# Designing a minibinder against calcium-binding protein CML19

The target was calcium-binding protein CML19 from Cucurbita, possibly just one domain of it.

Target sequence: MMDKMALYEKVFKQVDGDGDGKLSPLELQRCMAGVGGSLTLEEAEMVVENLDTDGDGLMGWGEFVAFVEGVGEEEKVSDLKEAFRMYEMDGCGFITTKSLKRMLSRLGESRSIEECNKMIAKFDLNSDGVLNFDEFMFMMS

Starting binder: PPSPAALALLPFLNPLYFFASRIQILVFKKKRKKKKEEEGEDDDDDDDDDDKRMIRFIKHYFYAKYFIAASKILDSQ

Computed backbone of the complex, before any changes:
């Protein structure tokens, strides 16, 4: 079982395409595109400049770790509670197939009811056809 | 139920999408700060609420992208 720092190291190495131990603005832009984000080169340069403590125009391992660890565990839990509230329907306390489909459509990621059922089933640990907050947290951890 | 191999891949995806969300939030905050400086300091509380909603949306967006990506990996097993 791999600890959190080992996972961060693997992510950093995946983004660091030329293996020089530093992230360029272009590498950051490419990474963001790969996960569905959108970042202009100018924005990527701004991000690197904001995080670059040694002034070489690149983001090193230490700067990467400081950036991702700058969010405390309490804040992460609060963020997950807020996200869960956006997925649930009518305050029912569950993510249903219908509420998931609605939310994905709002995000431009339309999926059929059948696809949403399959997505929920992958993380529905008690097999009740919906996701409760504990199952949602497990998926997002 | 997901296979053991698929479950082993999920820990790598979560940190990547979390990193991406933090990058997008940083960009939003920097652009918002620059816009405030150009328009002066005449802020009102409703603007701060709009900023909080946008940051929440960015987080939610990347949580959804992760959900989709993780589901695809589990389906491919």
């Amino acid at each position: 079982m791999m600890d959190k720092m080992a996972l961060y190291e693997k992510v950093f190495k995946q983004v660091d395409g030329d293996g020089d131990g530093k992230l360029s603005p272009l590498e950051l832009q490419r990474c963001m595109a790969g996960v569905g984000g959108s970042l202009t080169l100018e924005e990527a340069e701004m991000v690197v400049e904001n995080l670059d403590t040694d002034g070489d125009g690149l983001m090193g391992w230490g700067e990467f770790v400081a950036f991702v660890e700058g969010v405390g565990e309490e804040e992460k839990v609060s963020d997950l509670k807020e996200a869960f509230r956006m997925y649930e329907m009518d305050g029912c306390g569950f993510i249903t197939t219908k509420s998931l489909k609605r939310m994905l459509s709002r995000l431009g990621e339309s999926r059929s009811i059948e696809e949403c059922n399959k997505m929920i089933a992958k993380f529905d640990l008690n097999s009740d056809g919906v996701l409760n907050f504990d199952e949602f947290m497990f998926m997002m951890s | 139920p997901p296979s053991p191999a698929a479950l082993a891949l999920l820990p790598f995806l979560n940190p990547l999408y979390f990193f991406a969300s933090r990058i997008q939030i940083l960009v939003f905050k920097k652009k918002r700060k620059k816009k405030k400086e150009e328009e002066g300091e005449d802020d009102d509380d409703d603007d701060d609420d709009d900023d909080k909603r946008m940051i929440r949306f960015i987080k939610h967006y990347f949580y959804a992208k992760y959900f989709i990506a993780a589901s695809k990996i589990l389906d491919s097993q």

Every complex here was modeled, and every binding outcome is a prediction rather than a measurement.

## The middle of both helices

Round 1 made the binder replacements A20I and K65M, and the pair was predicted to be tolerated. In the first helix, A20 had touched only target M32, whereas isoleucine also reached C31 and V35. In the second, methionine stayed against target E109 but lost the lysine's salt bridge. Perhaps gain and loss canceled. The starting design remained the parent, our running best.

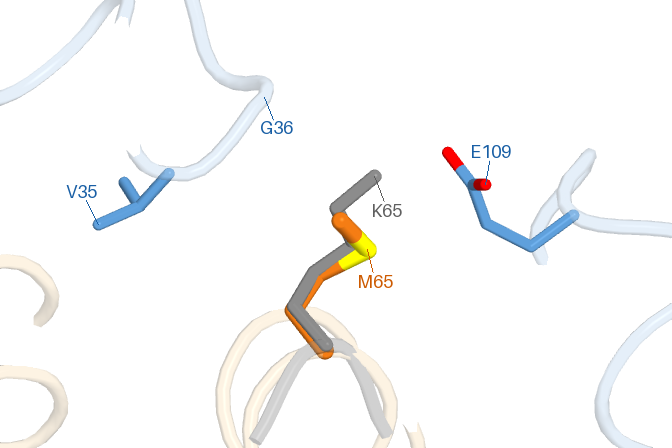
K65M is shown with target V35, G36 and E109, with the old side chain gray, the new one orange and the target's residues blue. The close-ups each come from a single predicted structure, whose polar contacts are dashed; the text follows the consensus of the predictions, so the two can differ.

Round 2 tried A20P with S71H, and the result was inferior by the score. The original residues had rested on target M32 and M119, but the variant could not be placed reliably, so we have no new contacts to read. Proline inside a helix is a natural suspect, though histidine could have contributed. Neither was kept.

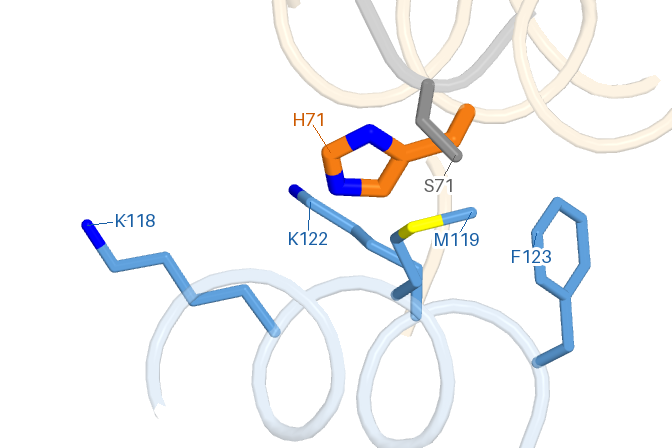
S71H is shown near target K118, M119, K122 and F123.

## The target's C-terminal pocket

In round 3, F67W and A70K were together computed to be favorable. Binder F67 had sat among target L100, M119, F123, L131 and M139. Tryptophan kept these, reached Y87, I95, I120 and F136, and hydrogen-bonded to the M119 backbone, suggesting that it filled the pocket more completely. Meanwhile, where alanine had only grazed target F123, lysine lay against it and bonded to the backbone of M139 and S141. Either replacement could have helped, and both entered the parent.

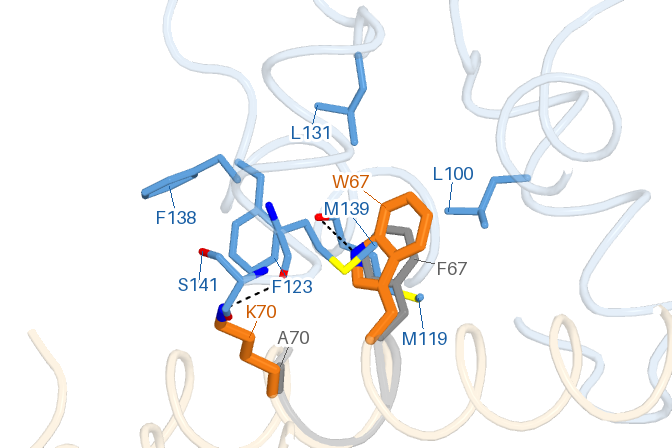
F67W and A70K are shown among target L100, M119, F123, L131, F138, M139 and S141.

## The N-terminal groove and the pocket's surroundings

Round 4 paired F18E with A20F and was neutral by the score. Glutamate gave up the ring's contacts with target V68 and V71 and formed a salt bridge with K76. Phenylalanine at binder position 20 spread beyond target M32 to V15, L28, C31 and V35. So there seemed to be room for bulk there, but the parent stayed.

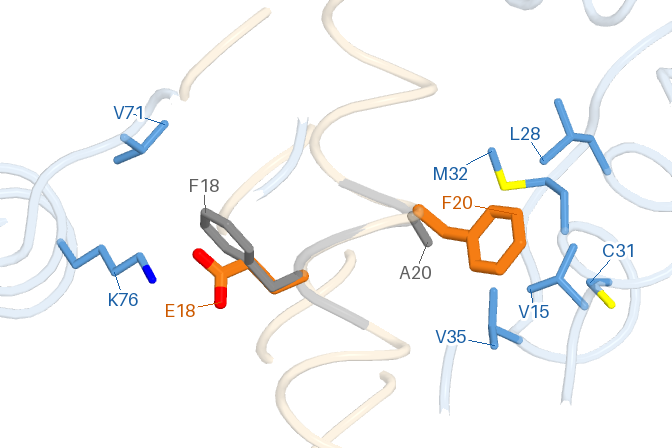
A20F and F18E are shown with target V15, L28, C31, M32, V35, V71 and K76.

R56K and K70Y, in round 5, were predicted to be tolerated. Lysine still touched target E82, without the arginine's salt bridge. Tyrosine still leaned on target F123, without the backbone hydrogen bonds to M139 and S141. Those polar links therefore looked dispensable, though neither replacement was adopted.

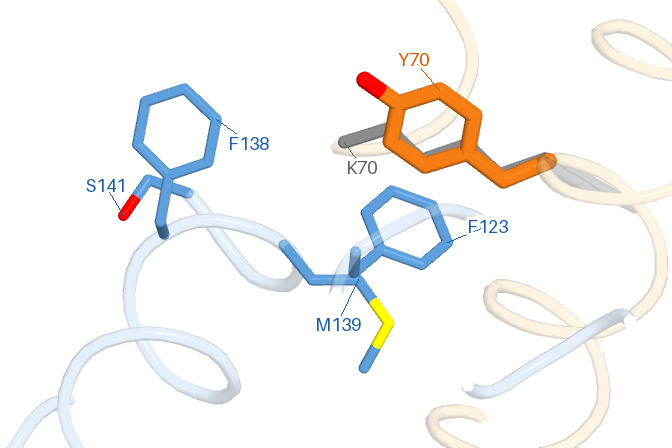
K70Y is shown beside target F123, F138, M139 and S141.

For round 6, F19L and H60Q were computed to make little difference. The smaller leucine lost target L28 but held F64, F67 and V68. Glutamine kept the histidine's neighbors, target A83, M86 and M103, and added packing with Y87 and L107. Most of the packing survived, which may explain the tie, and the parent was unchanged.

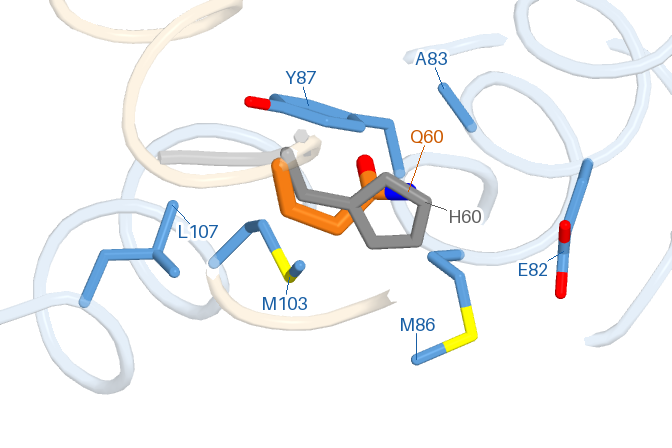
H60Q is shown with target E82, A83, M86, Y87, M103 and L107.

## Along the first helix

Round 7 introduced P11A and P15V, a combination predicted to be advantageous. Binder P11 had by now only brushed target L7, and alanine settled against it. Valine retained the contacts of P15 with target Y8 and V11 and also reached L7. Beyond that nonpolar packing, removing prolines restores backbone NH groups, which might have steadied the helix. Both were carried forward.

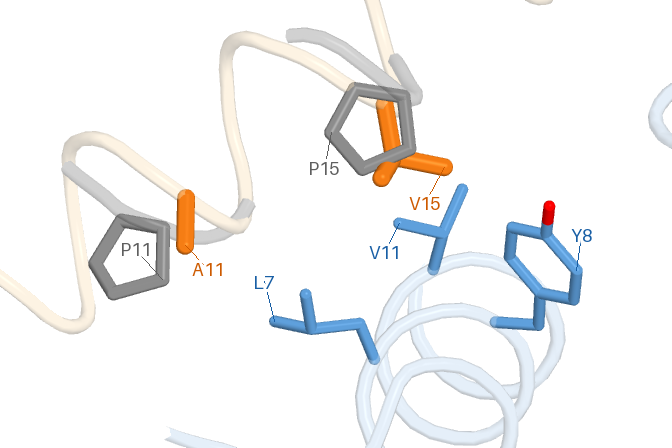
P15V and P11A are shown against target L7, Y8 and V11.

Round 8, with F18V and L26A, was computed to be unfavorable. Valine kept target V68 but lost V71 and K76. Alanine kept target F67 but lost V47, N50 and L51. Shrinking both side chains probably left this largely hydrophobic surface underfilled, and the pair was dropped.

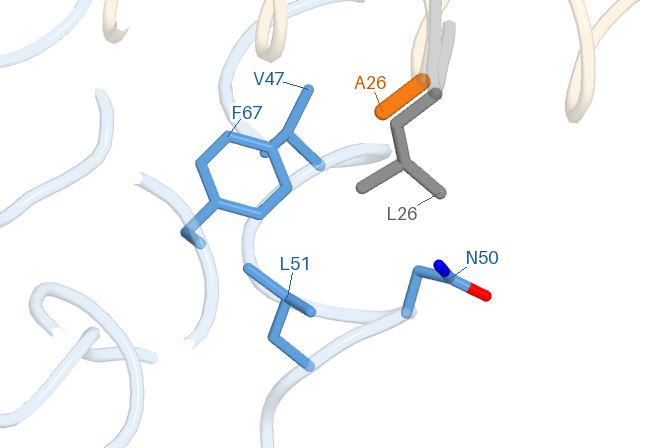
L26A is shown with target V47, N50, L51 and F67.

## The end of the second helix

In round 9, S71T with K72E proved superior by the score. Serine had touched target M119, and threonine, with its extra methyl group, also met K118. Binder K72 had been close to target R111, positive beside positive, while glutamate made no lasting contact. Notice that a replacement might help simply by removing repulsion, although we cannot separate that from the threonine's packing. This design became the parent.

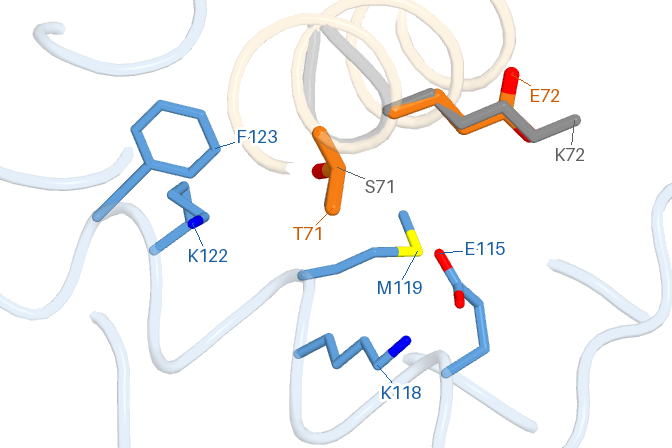
S71T and K72E are shown near target E115, K118, M119, K122 and F123.

## The central faces of the helices

Y17F and I23L came in round 10 and were predicted to be tolerated. Phenylalanine rested on target V35 just as tyrosine had, so the hydroxyl seemed unnecessary. Leucine preserved the isoleucine's contacts with target M32 and F67 but lost L39, which binder V27 picked up. The parent was retained.

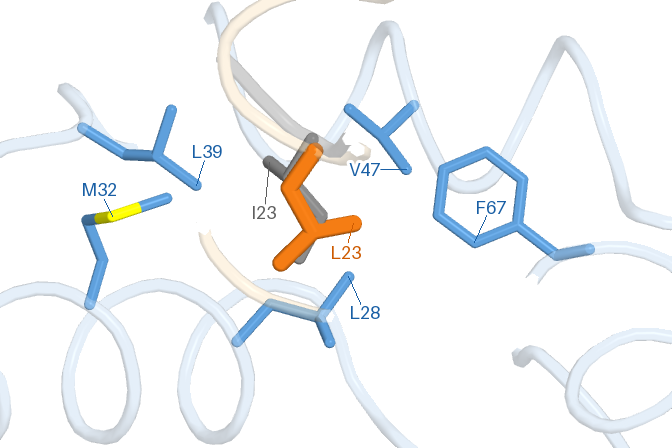
I23L is shown among target L28, M32, L39, V47 and F67.

Round 11 combined Y66R and I68V, which were computed to be neutral. Arginine lay on target M140 as tyrosine had, with its hydrogen bond moving from the S141 backbone to that of M140. Valine matched the isoleucine's contacts with target R111 and M119. Both sites appeared accommodating, but neither replacement was kept.

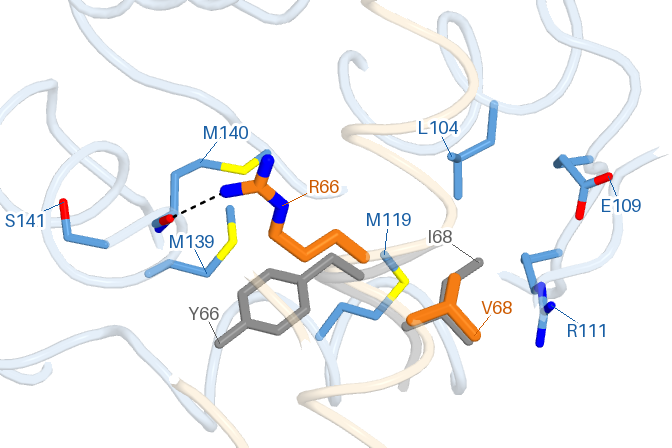
I68V and Y66R are shown with target L104, E109, R111, M119, M139, M140 and S141.

Round 12 brought R22L and Y63R, predicted to be severely damaging. Leucine stayed on target F67 and exchanged V71 for V47 and L51. At binder position 63, arginine kept target M140 and formed a salt bridge with D79, but abandoned the tyrosine's packing on L80 and A83. Binder F12 and N14 lost contacts too. A charge may have been a poor substitute for a ring on that nonpolar patch, though R22L could share the blame. The parent stood.

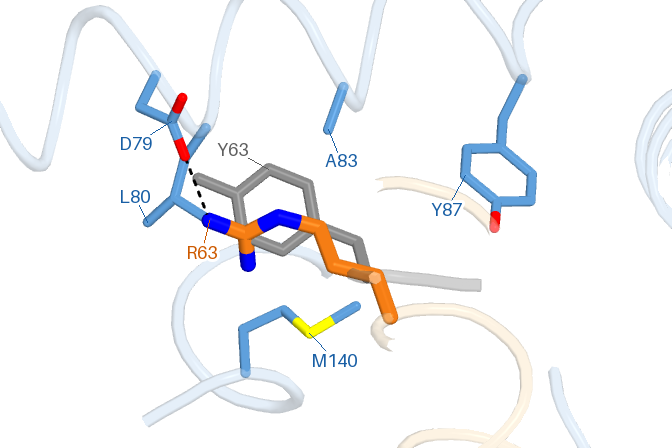
Y63R is shown with target D79, L80, A83, Y87 and M140.

## The edges of the interface

With L26I and L74Q, round 13 was inferior by the score. Isoleucine touched the same target residues as leucine, V47, N50, L51 and F67, so its contacts explained nothing. Glutamine held target F123 but lost K122, and binder H60 lost its backbone bond to target Y87. Position 74 may prefer a nonpolar side chain. Both replacements were discarded.

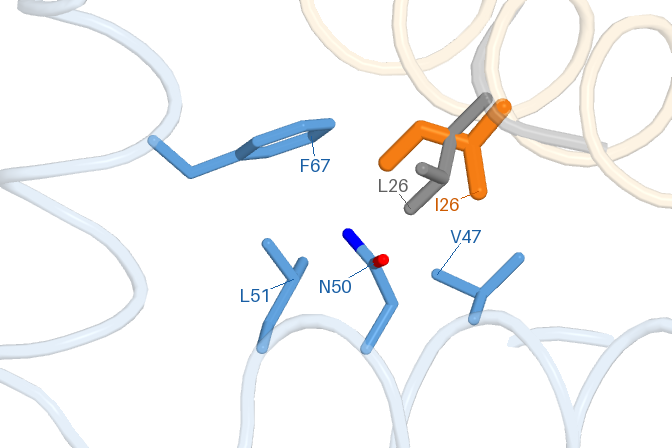
L26I is shown against target V47, N50, L51 and F67.

R56N and D75E, in round 14, were computed to change little. Asparagine lost the arginine's salt bridge and scarcely reached target E82, again suggesting that this link was optional. Glutamate preserved the aspartate's salt bridge with target K122 and added packing there. We stayed with the parent.

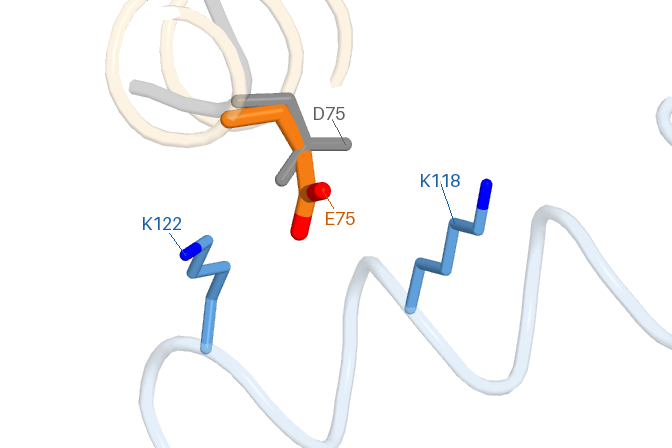
D75E is shown beside target K118 and K122.

Round 15 made F12Y and L74K, and was predicted to be damaging. Tyrosine kept the phenylalanine's contacts with target K10, V11 and Q14. Lysine, however, lost the leucine's hold on target K122 and F123, and the salt bridge from binder D75 to K122 disappeared. A positive charge near K122 plausibly hurt, and as in round 13, leucine had given way to something polar, though never alone. The pair was set aside.

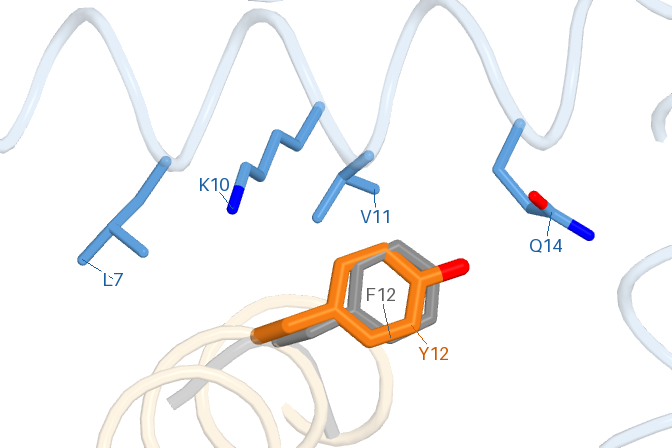
F12Y is shown with target L7, K10, V11 and Q14.

## The first helix and the C-terminal pocket

In round 16, V15W with W67L was computed to be strongly unfavorable. Tryptophan at binder position 15 kept the valine's partners and added target F64 and V68, but binder A11, F18 and F19 each lost packing, perhaps through crowding. Leucine at position 67 held only target M119 and M139, losing the rest of the pocket and the hydrogen bond. An underfilled pocket would agree with round 3, although neither round isolated this position. Neither replacement was retained.

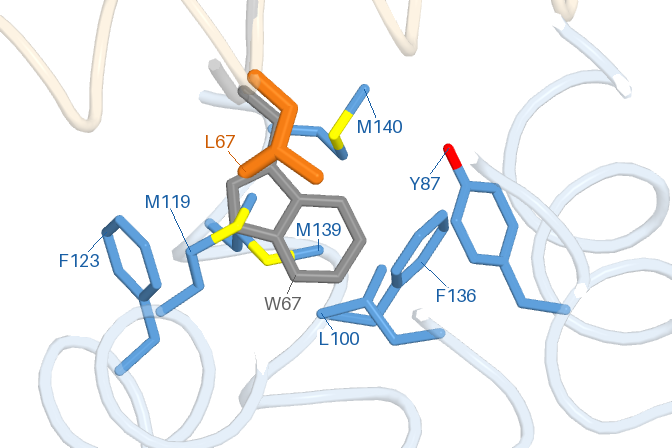
W67L is shown among target Y87, L100, M119, F123, F136, M139 and M140.

## The whole interface

The best design was the parent from round 9, carrying P11A, P15V, F67W, A70K, S71T and K72E. It was far superior to the start by the score, with a confidently predicted interface.

Final binder: PPSPAALALLAFLNVLYFFASRIQILVFKKKRKKKKEEEGEDDDDDDDDDDKRMIRFIKHYFYAKYWIAKTEILDSQ

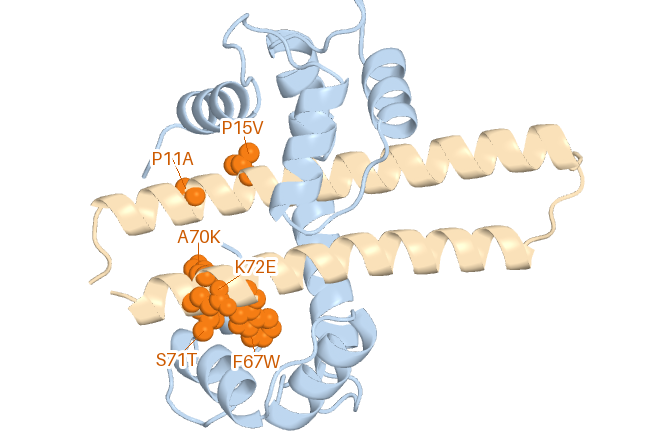
The final complex is shown with the target pale blue, the binder pale orange and the side chains that differ from the start as orange spheres.

So what did this target want? Bearing in mind that replacements always came in pairs, the predictions favored hydrophobic packing from both helices. On the binder's second helix, that meant tryptophan at 67 in the pocket around target M119, F123 and M139, tyrosine at 63 over L80 and A83, and leucine at 74 against K122 and F123. Threonine at 71 and an acid at 72 accompanied a gain, and either acid at 75 paired with target K122.

On the binder's first helix, the predictions favored alanine at 11 and valine at 15 by target L7, hydrophobic residues at 19 and 23, and leucine at 26 against target V47, L51 and F67. Position 20 accepted larger nonpolar side chains, and 56, 65, 66 and 70 were forgiving.

The things to avoid, by the same predictions, were prolines in the first helix, a smaller side chain at 26 or 67, arginine at 63 together with leucine at 22, polar residues at 74, and positive charge facing target R111 or K122.